# Fitting an antibody to a bacterial ferredoxin

One glutamate stands out on this target: it sits on a helix, with four residues of a single antibody loop gathered around it. The target is a bacterial 2Fe-2S ferredoxin-type domain-containing protein, and the site pairs that acidic helix with a glycine-rich loop.

The target sequence is: MPRVTYIQPDGASSEVEASRGDSVMSAAIAAGVPGIVADCRGGLTCATCHVFVDEEWLERVGEKEPEEEEMLELTAVPATECSRLSCQIVLVDELDGLVVTVPEEQE

The starting antibody Fv is: VH: QITLKESGPTLVKPTQTLTLTCTVSGFSTSRHLLHWIRQPPGKALEWLGVIFLRGTKRYNAAFMSRLTITKDNSKNQVVLTMNNMDPVDTATYYCARLQISRSHLEYWGQGTLVTVSS VL: DIQMTQSPSSLSASVGDRVTITCKASQDTYVALAWYQQKPGKAPKLLIYDASKLQTGVPDRFSGSGYGTDFTFTISSLQPEDIATYFCQQQYKNTATFGQGTKLEIK

The predicted pose of the binder on its target:
């Protein structure tokens, strides 16, 4: 059961236990984590599930698809090299302990 | 005012290549996805493909062997190219900005009828 | 690609009737489903987005429901101006495939 830590803008954190194959977005929504809007519910037609991936995890979450890279240009808080759309990160056992930071706003 | 306008030939011979241009006003193609959709007379709407902000594309699998969508953001234009046209490709062709979030409104061009006939 | 199966293909009803149209997706689309009205010679008009949300300016006699693969569109009390063809469209995974449409006629 991969676990994900969501760090809020104020520094508060919550650890969520997810199922294999869930996205970081879907695990957050199911657990009621604040600040992931997910207007398109993972359809990659919005940019409202933006997170910053902790630097130690960047290589392990895998590379962005080109469509995701382009959608990250639309995030309310500007994307960085650590940015992902959380609907595009699929949770597997190798990501157990993943840490992401929720941006201050999504829209 | 936001507008999308399809332009290009209205009559194409079988085997020829169709090129249609969507010119937009009131928004930037660098900030929005644009779709091409067609409708044969009296038939269902058919999605052809989408082009993202910087040119990444997705095509309907049924058309992808004949279909190219490109864009020039400096001209606010998106271009549809469809090879090897056949009479069954006779349709009204639309470009559209589909609603992708509650902060974006949906807009369609008026459409252009393209007839494929000898 | 996600295929949409819409039923019925045509239907005839009286003014004041409740009209129901269904769409079934070949894969999970979550809520990424829209309903359109199209009158002859016009571009389609968006009525419902995200399965159930009413587009601005659309009368509240139109409604949608559903999640995943099974979606329903309802006109609560049919009006003469509702004569049109209705389409569902999914928007999941950066595609916009349509159902085959339902022609609605007044008896």
């Amino acid at each position: 059961m991969p676990r994900v830590t969501y760090i809020q803008p104020d520094g508060a954190s919550s650890e969520v236990e997810a199922s294999r194959g869930d996205s970081v977005m879907s695990a957050a929504i199911a657990a009621g984590v604040p600040g992931i809007v997910a207007d398109c519910r993972g359809g990659l037609t919005c940019a409202t599930c933006h997170v910053f991936v902790d630097e130690e995890w960047l290589e392990r979450v895998g590379e962005k698809e080109p469509e995701e890279e382009e959608m990250l240009e639309l995030t309310a808080v500007p994307a960085t090299e650590c940015s992902r759309l959380s609907c595009q990160i699929v949770l597997v056992d190798e990501l157990d302990g993943l840490v992401v930071t929720v941006p201050e706003e999504q829209e | 005012q936001i507008t999308l306008k399809e332009s290009g030939p209205t009559l194409v011979k079988p085997t020829q290549t169709l090129t249609l241009t969507c010119t937009v006003s009131g928004f930037s193609t660098s900030r929005h996805l644009l779709h091409w959709i067609r409708q044969p007379p009296g038939k269902a709407l058919e999605w052809l493909g989408v082009i993202f902000l910087r040119g990444t594309k997705r095509y309907n699998a049924a058309f992808m062997s004949r279909l190219t969508i490109t864009k020039d953001n400096s001209k606010n234009q998106v271009v549809l190219t469809m090879n090897n046209m056949d009479p069954v490709d006779t349709a009204t062709y639309y470009c559209a900005r589909l609603q992708i979030s509650r902060s974006h409104l949906e807009y369609w061009g008026q459409g252009t009828l393209v007839t494929v006939s000898s | 690609d996600i295929q949409m199966t819409q039923s019925p293909s045509s239907l005839s009803a009286s003014v004041g009737d409740r009209v129901t149209i269904t769409c079934k997706a070949s894969q999970d689309t979550y809520v990424a489903l829209a309903w359109y009205q199209q009158k002859p010679g016009k571009a389609p008009k968006l009525l419902i987005y995200d399965a159930s949300k009413l587009q601005t300016g659309v009368p509240d006699r139109f409604s949608g429901s559903g999640y995943g693969t099974d979606f329903t569109f309802t006109i609560s009390s049919l009006q003469p101006e509702d004569i049109a063809t209705y389409f569902c469209q999914q928007q999941y995974k950066n595609t916009a495939t349509f159902g085959q449409g339902t022609k609605l006629e007044i008896k």

HC and LC mark the antibody's heavy and light chains, each numbered sequentially, and residues with neither label belong to the target. All structures and binding effects here are predicted by computer, not measured in a lab.

## 1. HC phenylalanine 52 to tyrosine

HC Phe52, in CDR-H2, rests against Glu67, Glu70 and Met71 on the helix. The binder with tyrosine is predicted to roughly match the starting design, which remains the current lead.

The ring keeps all three contacts and adds a hydrogen bond to the Leu44 backbone. HC Arg31 gains Leu74 while LC Tyr92 loses Gly43, so the changes may cancel.

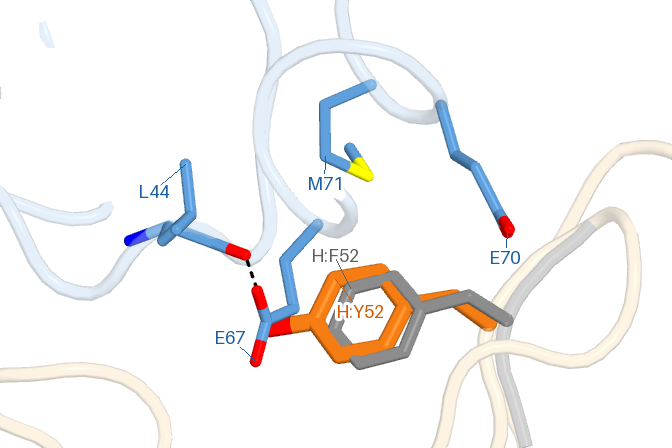
HC phenylalanine 52 (gray) to tyrosine (orange), with target residues Leu44, Glu67, Glu70 and Met71 in blue. Dashes in these pictures mark polar contacts in a single prediction; only those that persist from model to model count as bonds in the text.

## 2. LC lysine 93 to glutamine

LC Lys93, in CDR-L3, only grazes Gly43. The model output for glutamine is essentially unaltered binding, and the current lead stays.

Glutamine finds no lasting partner, HC Phe52 loses Glu70, and HC Ile100 loses Thr45. The lysine seems to contribute little in this pose.

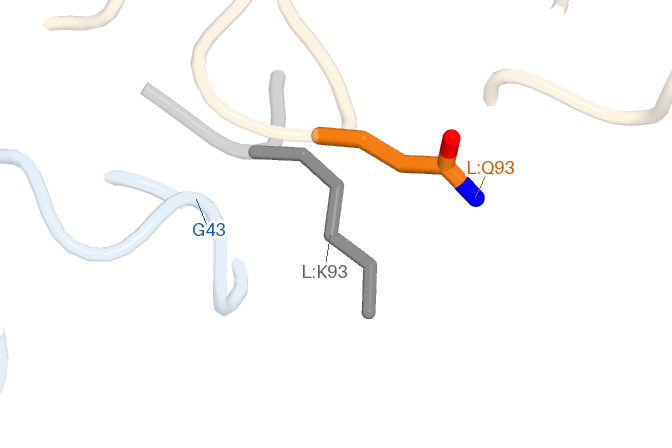
LC lysine 93 to glutamine, beside Gly43.

## 3. HC leucine 53 to histidine

HC Leu53 lies against Glu73 and Leu74, and its backbone hydrogen-bonds to Glu70. In the histidine mutant, predicted recognition of the target is far poorer.

No reliable pose emerges. A flat, polar ring is probably a poor substitute for a greasy side chain beside Leu74.

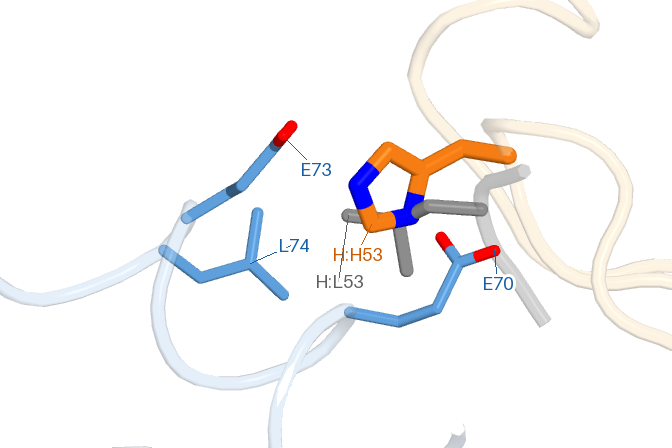
HC leucine 53 to histidine, with Glu70, Glu73 and Leu74.

## 4. LC aspartate 50 to glycine

LC Asp50, in CDR-L2, makes only glancing contact with Asp39. The glycine form is expected to grip the target less tightly than the current lead.

Its placement is uncertain. Removing an acid near another acid might seem helpful, and the contacts do not explain the loss.

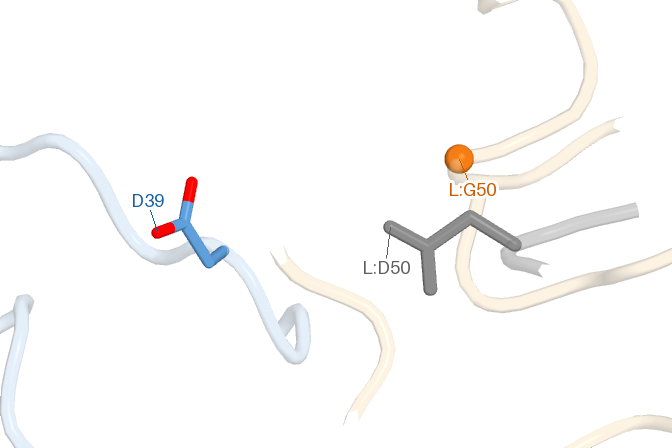
LC aspartate 50 to glycine, near Asp39.

## 5. LC asparagine 94 to glutamine

LC Asn94, in CDR-L3, shares a backbone hydrogen bond with Gly43 and leans on Leu44. Following the mutation, the modelled complex is about equally stable, so asparagine stays.

Glutamine bonds to the Leu44 backbone and touches Thr45, while LC Val31 gains Cys40 and LC Lys93 gains Leu44. The longer neutral amide apparently offers an equivalent fit.

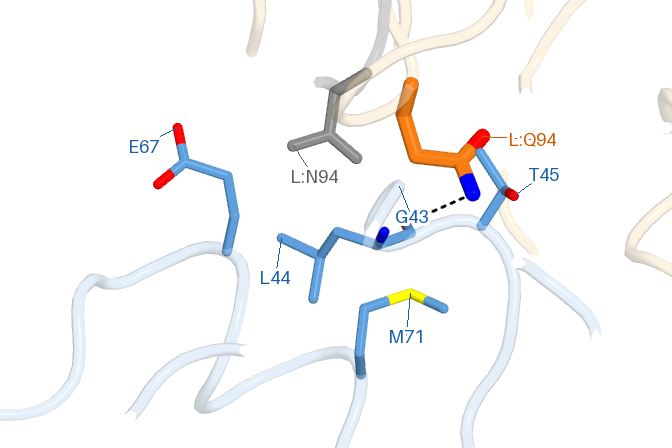
LC asparagine 94 to glutamine, with Gly43, Leu44 and Thr45.

## 6. HC glycine 55 to proline

HC Gly55 sits in CDR-H2, just brushing Glu70. The binder with proline is predicted to outbind the current lead, and takes its place.

Proline itself still hardly meets Glu70. However, HC Arg54 gains a salt bridge to Glu69, LC Lys53 bonds to the Asp39 backbone, and LC Lys93 reaches Leu44. HC Phe52 gives up Met71, and HC Thr56 gives up Pro66 and Glu67. Proline restricts the backbone, so it may hold the loop in a useful shape.

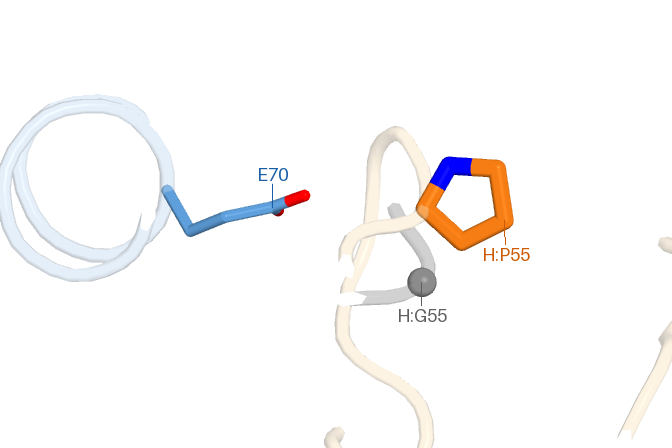
HC glycine 55 to proline, beside Glu70.

## 7. LC lysine 93 to asparagine

In the new lead, LC Lys93 touches Leu44 and makes a backbone hydrogen bond with Gly43. In the asparagine mutant, computed recognition is far poorer.

Asparagine only skims Gly43. HC Arg54 loses its Glu69 bridge and its packing against Glu73, and HC Thr56 no longer rests on Glu70, although the heavy chain gains contacts with Met71 and Pro66. Glutamine was tolerated earlier, so either side-chain length matters or this position counts for more in the new pose.

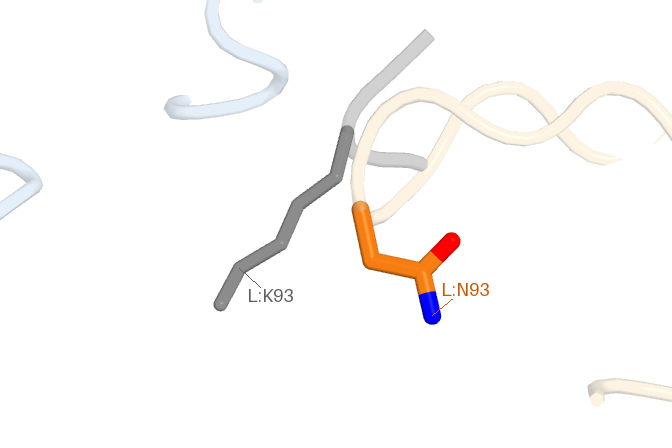
LC lysine 93 to asparagine, with the earlier binder overlaid on the mutant's pose.

## 8. LC asparagine 94 to aspartate

LC Asn94 now hydrogen-bonds to the Leu44 backbone and touches Thr45. The aspartate form is predicted to grip far less tightly.

It has no dependable pose. Aspartate keeps the shape but trades a hydrogen-bond donor for a negative charge, probably unwelcome on this acidic surface.

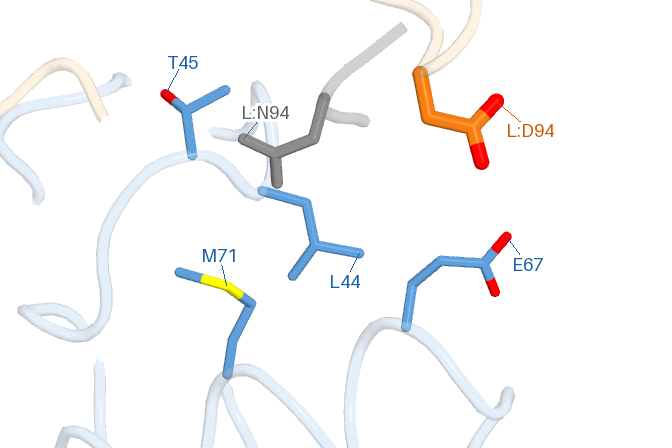
LC asparagine 94 to aspartate, overlaid on the lead's pose with Leu44, Thr45, Glu67 and Met71.

## 9. HC threonine 56 to asparagine

HC Thr56, in CDR-H2, presses against Glu70 and hydrogen-bonds to it through both backbone and side chain. Following the change to asparagine, the modelled complex is much less stable.

The mutant cannot be placed with confidence. Its amide likely cannot reproduce the geometry of the threonine hydroxyl.

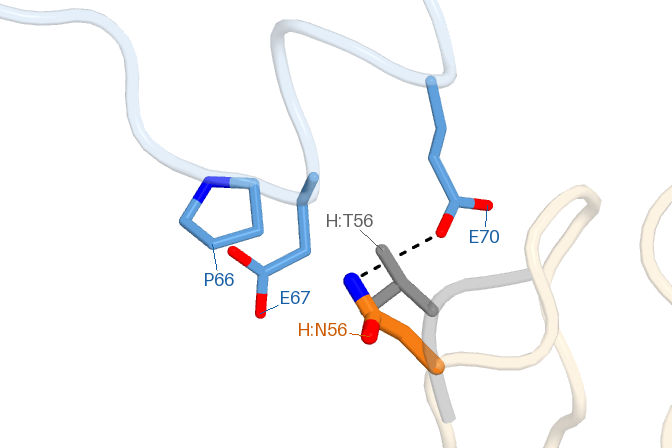
HC threonine 56 to asparagine, with Pro66, Glu67 and Glu70.

## 10. HC threonine 56 to alanine

Alanine leaves a methyl group where HC Thr56 offers Glu70 a hydroxyl. This binder is predicted to underperform the current lead by a wide margin.

Again the pose is unresolved. With both a larger and a smaller residue faring badly, the hydroxyl looks important.

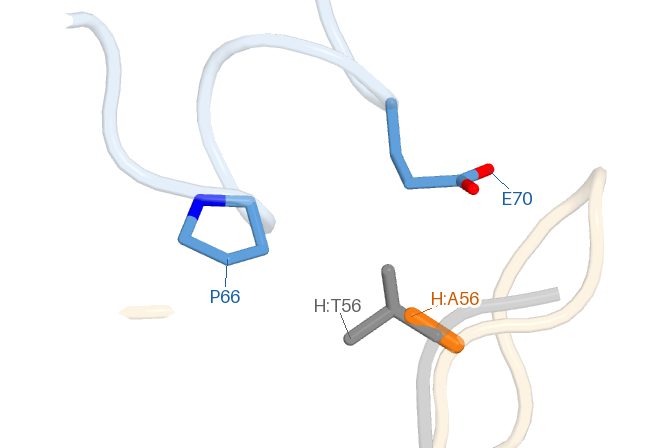
HC threonine 56 to alanine, with Pro66 and Glu70.

## 11. LC asparagine 94 to glutamate

Glutamate puts a longer, acidic side chain where LC Asn94 meets Leu44 and Thr45. The model output is severely impaired binding, with no trustworthy pose.

Similarly sized glutamine was tolerated, albeit in the starting design, whereas both acids are costly. That points to charge, perhaps repulsion from nearby Glu67.

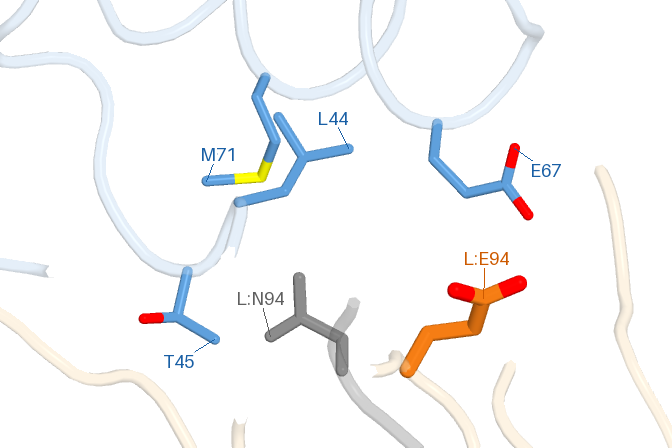
LC asparagine 94 to glutamate, overlaid on the lead's pose with Leu44, Thr45, Glu67 and Met71.

## 12. HC phenylalanine 52 to alanine

In the current lead, HC Phe52 covers Glu67 and Glu70. In the alanine mutant, predicted recognition is much poorer.

No clear binding mode appears. Given the earlier tolerance of tyrosine, an aromatic ring probably supplies needed surface against the glutamates' carbon chains.

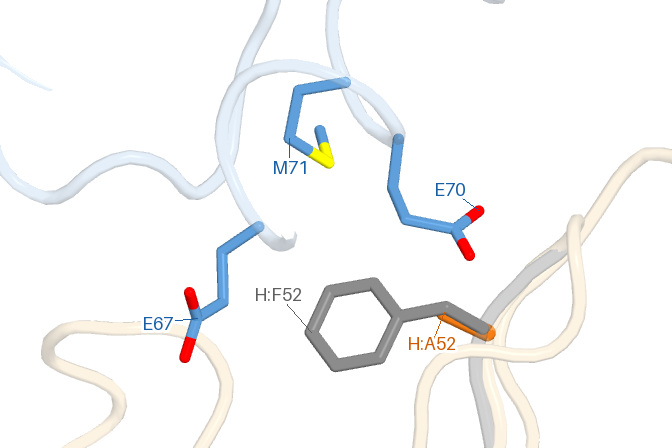
HC phenylalanine 52 to alanine, overlaid on the lead's pose with Glu67, Glu70 and Met71.

## 13. HC leucine 53 to proline

HC Leu53 still contacts Glu73 and Leu74, with its backbone bonded to Glu70. The proline form is expected to grip far less tightly.

Only faint contacts with Glu70 and Leu74 remain. Proline has no backbone NH to donate and lacks leucine's reach, and both losses probably matter.

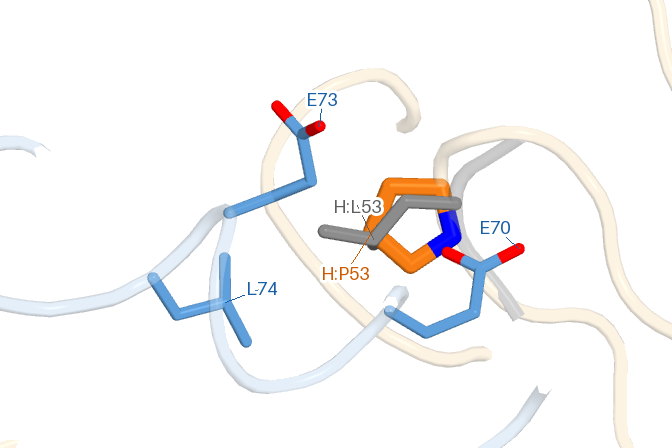
HC leucine 53 to proline, with Glu70, Glu73 and Leu74.

## 14. HC leucine 33 to phenylalanine

HC Leu33, in CDR-H1, scarcely reaches Met71 in the current lead. Following the mutation, the complex is predicted to be far more stable, and this mutant becomes the lead.

The ring settles against Glu70, Met71 and Leu74, while contact with Glu67 passes from HC Phe52 to LC Lys93. The larger side chain likely fills a hydrophobic patch that leucine left underused.

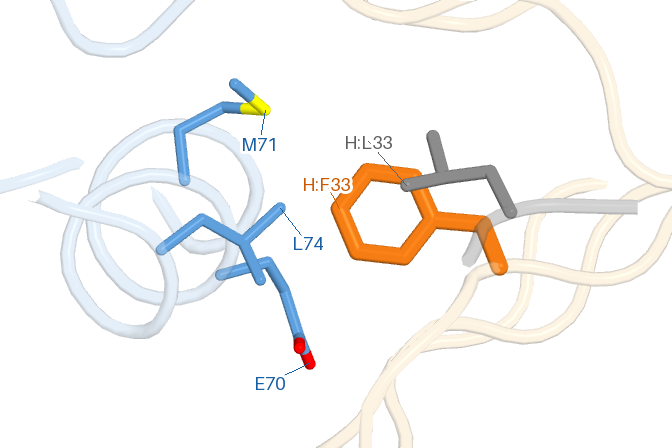
HC leucine 33 to phenylalanine, with Glu70, Met71 and Leu74.

## 15. HC threonine 56 to serine

HC Thr56 retains its packing and two hydrogen bonds with Glu70. The binder with serine is predicted to underperform the current lead.

Serine keeps all those contacts, so they do not explain the drop, though threonine's methyl may help orient the hydroxyl. The penalty is milder than for alanine or asparagine, consistent with the hydroxyl doing much of the work.

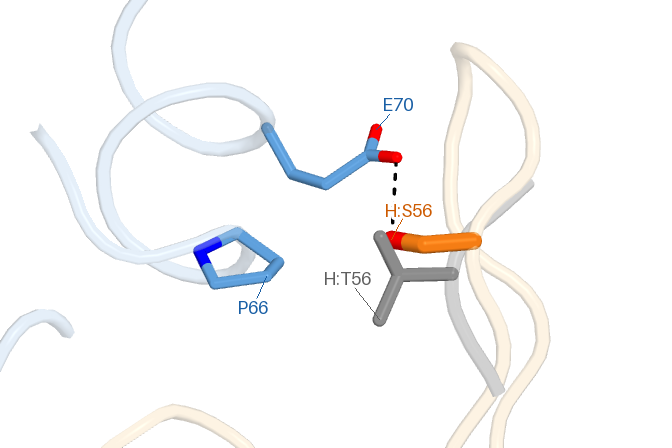
HC threonine 56 to serine, with Pro66 and Glu70.

## The final design and what the target wants

The best design carries HC glycine 55 to proline and HC leucine 33 to phenylalanine, and is predicted to bind far better than the start.

Its sequence is: VH: QITLKESGPTLVKPTQTLTLTCTVSGFSTSRHFLHWIRQPPGKALEWLGVIFLRPTKRYNAAFMSRLTITKDNSKNQVVLTMNNMDPVDTATYYCARLQISRSHLEYWGQGTLVTVSS VL: DIQMTQSPSSLSASVGDRVTITCKASQDTYVALAWYQQKPGKAPKLLIYDASKLQTGVPDRFSGSGYGTDFTFTISSLQPEDIATYFCQQQYKNTATFGQGTKLEIK

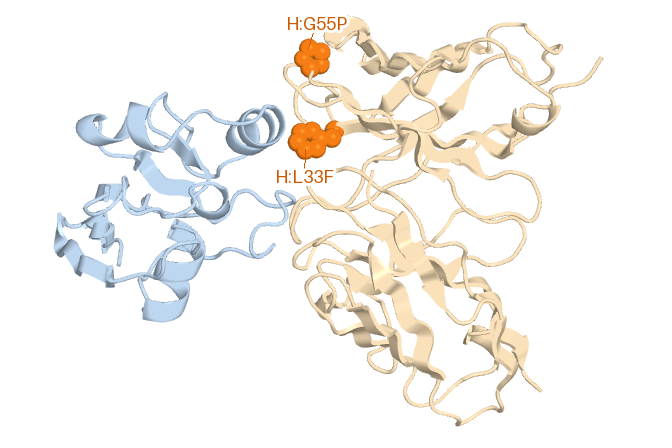
The final complex, with the target pale blue, the binder pale orange, and HC Phe33 and HC Pro55 as orange spheres.

The predictions favor a CDR-H2 loop wrapped around Glu70: an aromatic ring at HC 52, leucine at HC 53, proline at HC 55 and threonine at HC 56. Beside it, they favor phenylalanine at HC 33 to cover Met71 and Leu74. Along the target's loop, they favor a long side chain such as lysine at LC 93 and a neutral amide at LC 94.

Positive charges surround this core in the confidently modelled final interface. HC Arg54 pairs with Glu69 and Glu73, HC Arg58 with Glu67, HC Arg102 with Asp39 and Glu107, and LC Lys53 with Asp39, although no mutant tests these directly.

The predictions argue against acids at LC 94, asparagine at LC 93, glycine at LC 50, histidine or proline at HC 53, and losing the ring at HC 52. At HC 56, even the small step to serine is disfavored.